Designing a minibinder for an IS110 family transposase

How can a small protein grip a surface that is both oily and positively charged? This site on an IS110 family transposase from Gammaproteobacteria sets nonpolar side chains among arginines and lysines, beside an exposed strand edge. A partner has to cover the oily patches without leaving charges or backbone groups stranded.

Target sequence: MSKRKFRSTALQDVDWTNVREKLKNQPVVVAVDVAKIDFYATLMTPDRQMHVILRWKHPLQTRALVETLQAQLAGMNFVVVMEPTGTYGDPLLDLLHQARIPVYRAAPNRTNKAAELYDGVPSMHDAKACYVIGRLHRKITPSAGSSRRHSNAS

Starting binder, 73 residues: NKEKLRRDMNLANELFRFFVERGLRVLIEIEPIGEGEDEEDIEYVFYIELDGLRFSLEEAKAIMERVKELEAQ

The predicted pose of the binder on its target:
């Protein structure tokens, strides 16, 4: 149904005044279709209505995409949804992290969910927690030997 | 259930920002549970992936609280 009736709009051609009017103050999901080069995203509201389909050239225009979302959806409650597909989405994911935009995905395989819940063995869970805490603790404790280039990369 | 969904999303977003600010690679995962034909019967379970490791929201919240304690030292 959606494929036959949708026209995408290049990122630079979007009428954001019209789009924001349609979104109003509703929470927004930006659903990204990850590909090699021609990326598409749909802005959706909780009633699953699609208000615009964006397209852009990845990775060339990916920073512009993220900056546009930040500027045009400022003050709105929005998240990005991406499906994991190889490494093509990594530059977008990095920029979304830099922008502090929440990134969601659907769970990859339902057949493993029950096993994963039962296999949440306390020892394995404790090891994962220790790894994360340990990594964050190192970032809290200053590194004496490293240059401060790291502070510019955050 | 709608109230729970809102609370879970708010918590997931808070955890996302907390761990991204501290340099971790973070993805929030949503799993729909239930009979797929009725949307009202679908329940969403949230997980958060921190540097490739999968946690429940409750587990990740506990990690966040522990990190806050260490930062307060």
């Amino acid at each position: 149904m959606s494929k036959r009736k949708f026209r995408s709009t290049a990122l630079q051609d979007v009428d954001w005044t019209n789009v924001r009017e349609k979104l109003k103050n509703q929470p927004v999901v930006v659903a990204v279709d990850v590909a090699k080069i021609d990326f598409y995203a749909t802005l959706m509201t909780p009633d699953r209505q699609m208000h615009v389909i964006l397209r852009w050239k990845h990775p060339l225009q990916t920073r512009a995409l993220v900056e546009t979302l930040q500027a045009q959806l400022a003050g709105m409650n929005f998240v990005v949804v991406m499906e994991p597909t190889g490494t093509y989405g990594d530059p977008l994911l990095d920029l979304l992290h830099q922008a502090r935009i929440p990134v969601y995905r659907a769970a990859p395989n339902r057949t493993n969910k029950a096993a994963e819940l039962y296999d949440g063995v306390p020892s394995m869970h404790d090891a994962k927690a220790c790894y994360v805490i340990g990594r964050l603790h190192r970032k809290i404790t200053p590194s004496a030997g490293s240059s401060r280039r790291h502070s510019n990369a955050s | 259930n709608k109230e729970k969904l809102r609370r879970d999303m708010n918590l997931a977003n808070e955890l996302f920002r907390f761990f991204v600010e501290r340099g971790l690679r973070v993805l929030i995962e949503i799993e729909p549970i239930g009979e797929g034909e009725d949307e009202e019967d679908i329940e969403y379970v949230f997980y958060i992936e921190l540097d490739g490791l999968r946690f429940s929201l409750e587990e990740a919240k506990a990690i966040m609280e522990r990190v806050k304690e260490l930062e307060a030292q």

All structures and binding outcomes here are computational estimates, and none has been measured. Each candidate makes substitutions in the baseline, the best binder so far, and is compared with it.

Do V26->N and I28->Y reduce the binder's affinity for the target? Result: Yes, predicted affinity falls, and no reliable pose emerges. In the baseline, binder V26 hydrogen-bonds through its backbone to target H97, while strand residue I28 pairs with target V103 and R105 and rests against Y104. Tyrosine may crowd this pairing, though asparagine could share the blame.

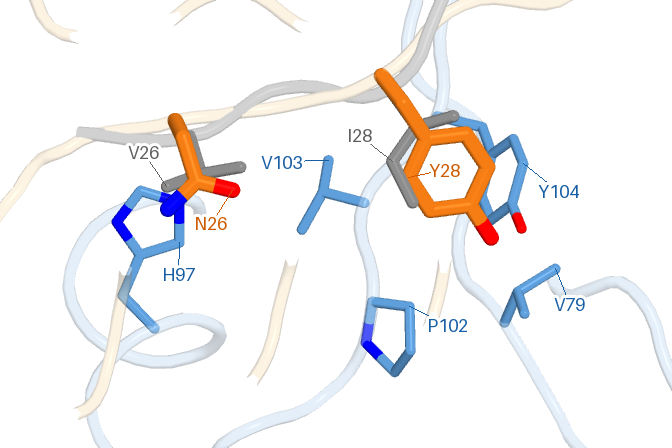
I28->Y and V26->N near target H97, V103 and Y104, with old side chains gray, new ones orange and target residues blue. In every panel, a dashed line is a polar contact in that particular model; some don't hold up in repeat predictions, and the text doesn't count them.

If we swap in E21->D and I28->V, does the binder hold on any differently? Result: Yes, it is predicted to hold better, and this becomes the baseline. In the first helix, binder D21 forms a salt bridge with target R100, which glutamate only touched. V28 keeps the strand pairing and its contact with target Y104. The new charge pair may help, but the substitutions are not tested separately.

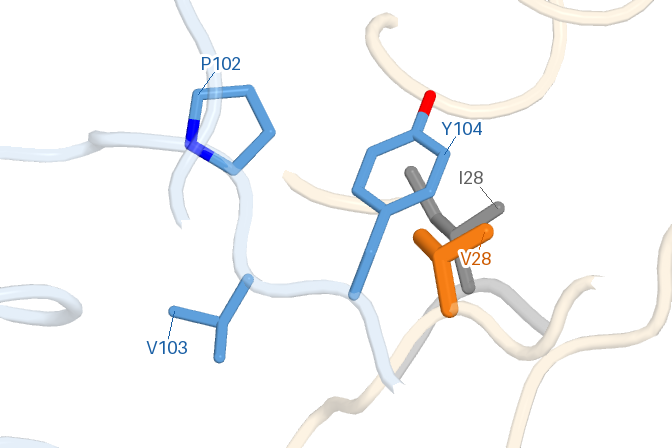
I28->V beside target P102, V103 and Y104.

Is the candidate with L27->M and E49->D better, worse or the same? Result: Better in the prediction, so both carry forward. Binder position 27, on the first strand, trades target P84, L93 and V103 for R105, whose long side chain may suit flexible methionine. On the second strand, D49 keeps the salt bridge to target R105. Neither can take sole credit.

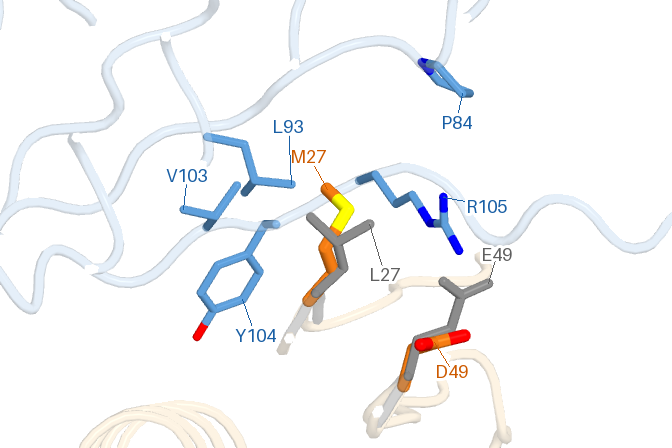
L27->M and E49->D with target P84, L93, V103 and R105.

Are E39->D and L50->F bad news for binding? Result: Yes, predicted binding suffers. Binder loop residue 39 loses its salt bridge to target R48 and only grazes R135 and K139. Strand residue L50 lay against target V132, whereas phenylalanine finds no lasting contact. Either loss could matter.

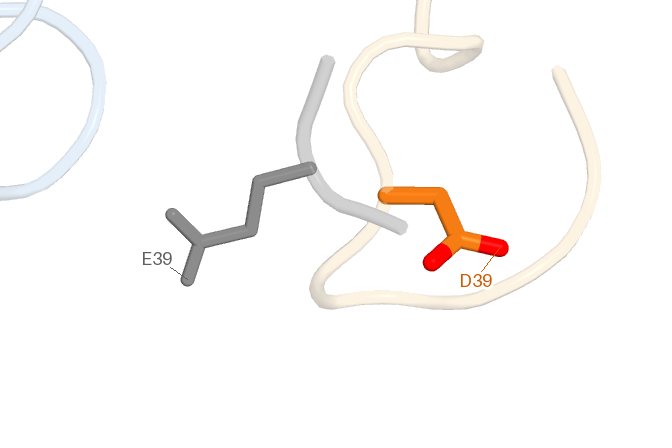
E39->D, with no target residue near enough to be drawn.

Do E29->N and E71->Y improve binding? Result: No, predicted binding is far worse, with no dependable pose. In the baseline, binder strand residue E29 forms a salt bridge with target R105, and E71 in the second helix touches target I140. Neutral asparagine cannot replace that charge pair, which is one plausible cause.

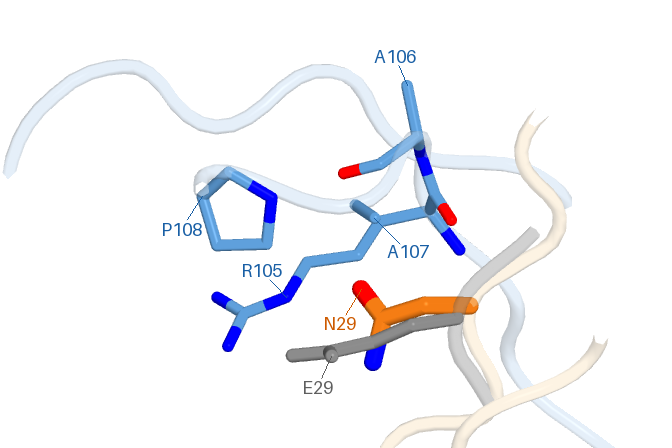
E29->N near target R105, A107 and P108.

Does V26->P reduce affinity? Result: No, it raises predicted affinity and joins the baseline. The loop keeps its backbone hydrogen bond to target H97, and binder R17 gains a hydrogen bond to the backbone of target R100. Proline restricts backbone motion, so it may steady the loop leading into the paired strand.

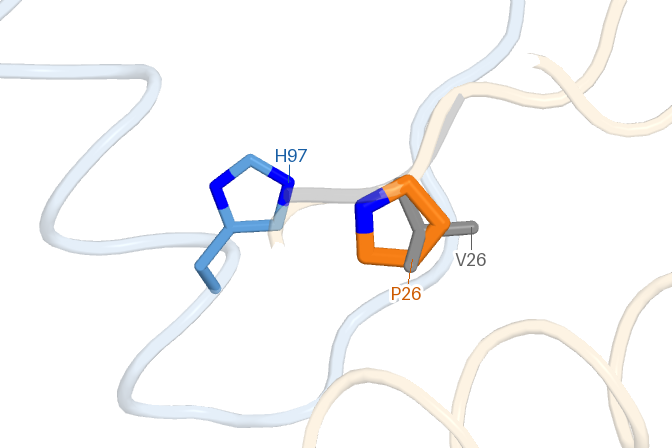
V26->P beside target H97.

With R17->W and L53->F swapped in, does the hold change? Result: Yes, the modelled hold is far weaker, and the pose is uncertain. Binder R17 had bonded to the target R100 backbone and touched P102, while L53 on the third strand met target Y118 and Y131. Either aromatic ring might fit poorly.

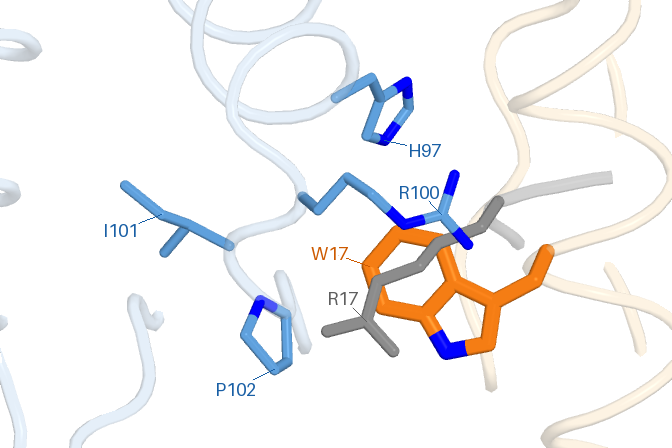
R17->W near target H97, R100 and P102.

Do R6->Q and L24->M leave the binder better, worse or the same? Result: Better, as computed, and both enter the baseline. In the loop, M24 keeps leucine's contact with target L136 and adds R135. Helix residue 6, previously without a stable contact, now brushes target P27 and N77. Methionine's longer reach may help, as might removing a positive charge.

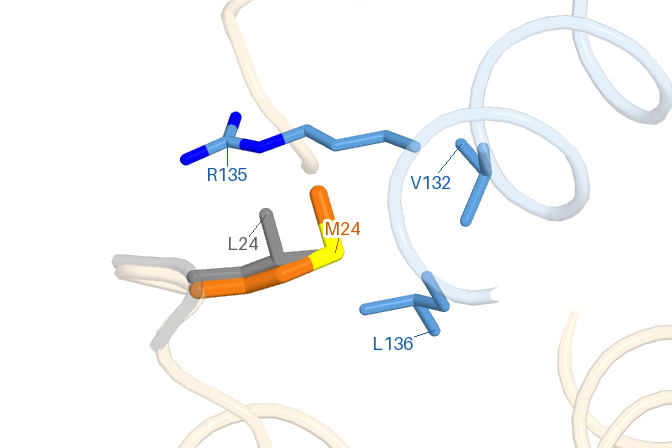
L24->M with target V132, R135 and L136.

Is I63->L bad news? Result: No, the prediction is about neutral, so the baseline stands. In the second helix, leucine keeps target A129 and V132 and adds I133. Meanwhile binder R66 loses target I133, and binder L70 loses target H137. The gains and losses may offset each other.

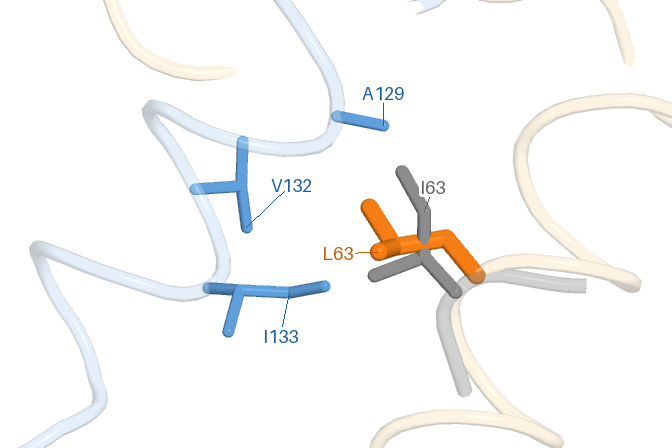
I63->L against target A129, V132 and I133.

Does L70->S improve binding? Result: No, it makes predicted binding worse. Leucine in the second helix rests on target H137, while serine makes no persistent contact. Since the previous candidate loses that contact harmlessly, the cost may lie elsewhere: small, polar serine could weaken the helix or its packing.

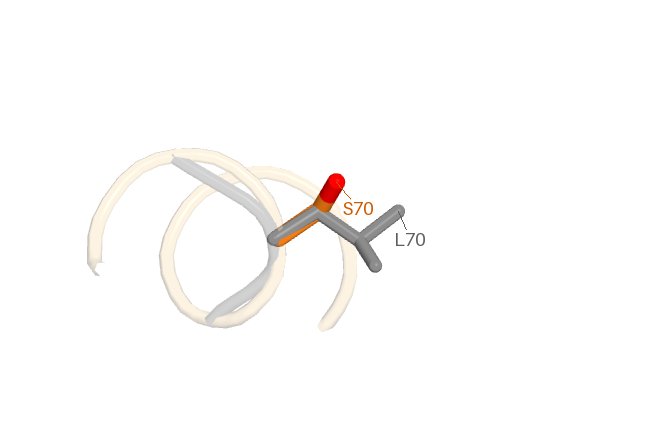
L70->S, with no target residue close enough to show.

Do K2->R and D8->N reduce affinity? Result: No, predicted affinity stays about level, and neither is kept. Both sit early in the first helix, where the original residues have no regular target partner. Binder R2 merely skims target P46, and N8 stays clear.

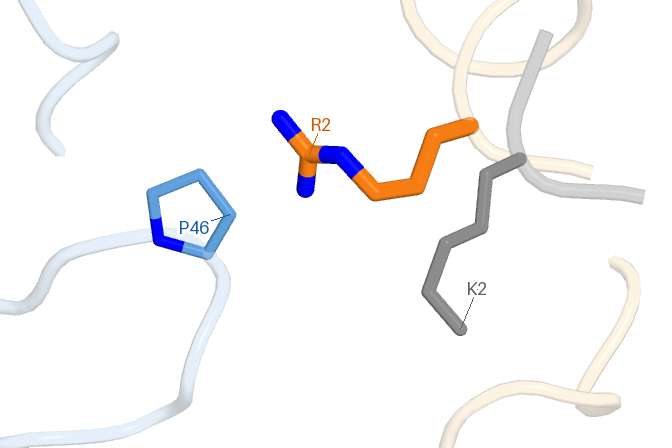
K2->R near target P46.

If we swap in L15->I and I63->L, is the hold any different? Result: Not really, according to the prediction, and the baseline remains. Binder position 15 in the first helix has no sustained target contact with either residue. L63 again adds target I133 as binder R66 lets go of it.

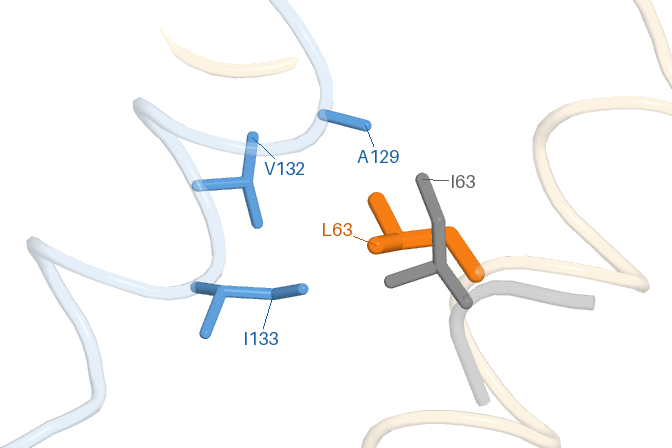
I63->L alongside target A129, V132 and I133.

Is the candidate with E29->Y and E71->D better, worse or the same? Result: Far worse in the model. Binder Y29 still lies against target R105 and A107, but the salt bridges to R105 from binder positions 29 and 49 both disappear. The shorter D71 also loses target I140. Packing alone seems a poor replacement for charge, although position 71 may contribute.

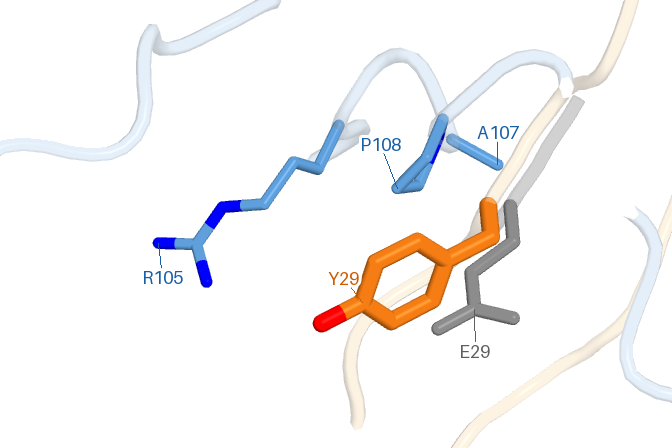
E29->Y with target R105, A107 and P108.

Are D21->Q and R66->E bad news? Result: Yes, predicted binding suffers badly. Binder Q21 touches target R100 without a salt bridge, and binder R17 loses its contacts there too. The acid at 21 may help a neighboring binder arginine tolerate the target's like charge. E66 still touches target I133, but its charge reversal could also matter.

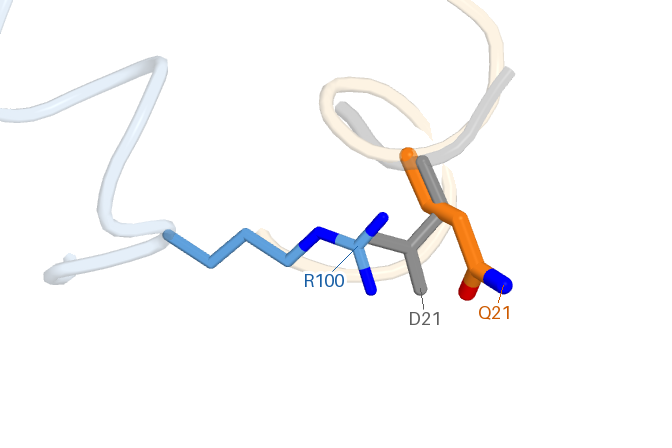
D21->Q beside target R100.

Do R17->T and E29->W improve binding? Result: No, computed binding is far worse, with no trustworthy pose. Threonine probably cannot reach the target R100 backbone as arginine does, and tryptophan has no charge to offer target R105.

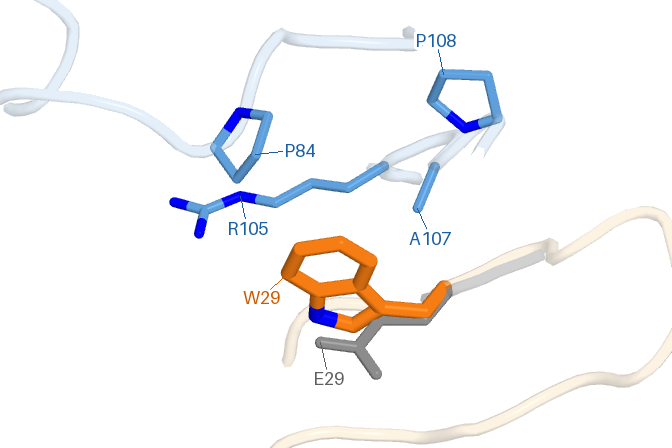
E29->W near target P84, R105, A107 and P108.

Do F16->Q and E29->S reduce affinity? Result: Yes, predicted affinity drops sharply, and the binder cannot be reliably placed. In the baseline's first helix, F16 covers target H97, I101, P102 and V103. Polar glutamine probably suits that largely oily patch poorly, while serine removes an acid facing target R105.

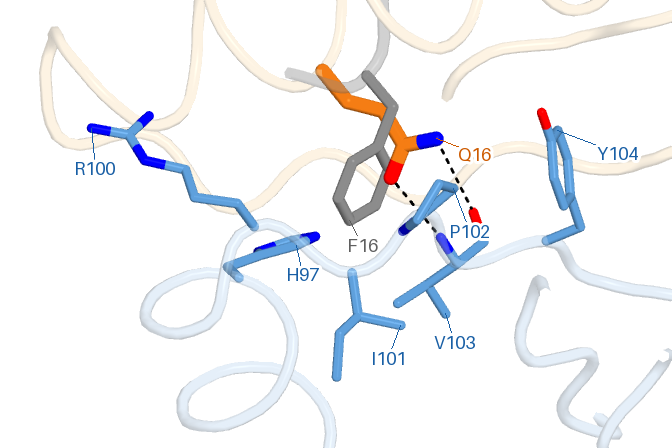
F16->Q among target H97, I101, P102 and V103.

With R17->D and P26->H swapped in, does the binder hold on differently? Result: Yes, it is predicted to lose much of its hold, and no pose is convincing. An acid near target R100 looks attractive, but aspartate cannot donate arginine's hydrogen bond to that backbone. Histidine also gives up proline's rigidity beside target H97, so either could be responsible.

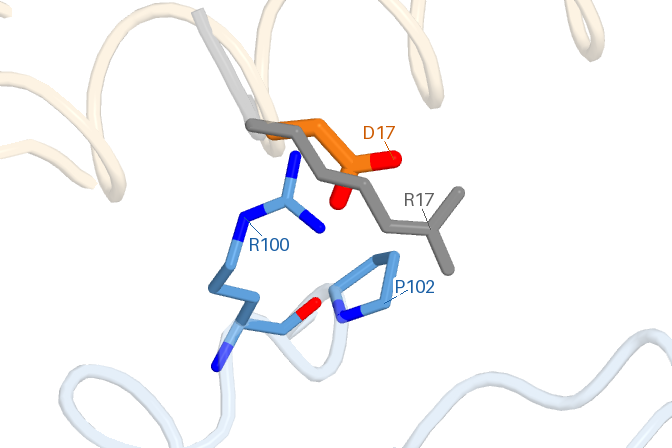
R17->D near target R100 and P102.

The best design combines R6->Q, E21->D, L24->M, V26->P, L27->M, I28->V and E49->D. It is predicted to bind far better than the start, with a confidently modelled interface.

Final sequence: NKEKLQRDMNLANELFRFFVDRGMRPMVEIEPIGEGEDEEDIEYVFYIDLDGLRFSLEEAKAIMERVKELEAQ

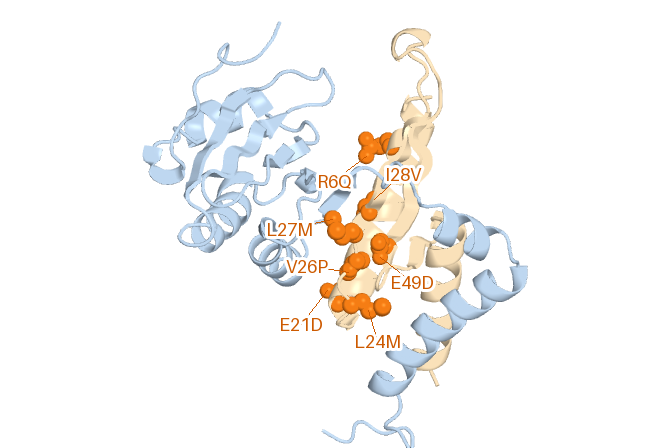
The final complex, with the target pale blue, the binder pale orange and side chains that differ from the start as orange spheres.

What does this target want? The predictions favor a binder strand whose positions 28 and 30 pair with target V103, R105 and A107, with compact valine at 28 and proline at 26 leading in. They favor acids at binder 29 and 49 facing target R105, and aspartate at 21 with arginine at 17 beside target R100. The preferred design also places F16 on the patch around target P102, methionines at 24 and 27, and nonpolar L50, L53, I63 and L70 along the target helix running from K128 to H137. Leucine serves about equally well at 63.

The predictions argue against serine at 70, and against neutralizing 21 or 29, replacing R17 or F16, or putting aromatic rings at 28, 50 or 53. Apart from serine at 70, these warnings come from paired substitutions, so individual blame is uncertain, though every candidate that replaces E29 or R17 fares far worse.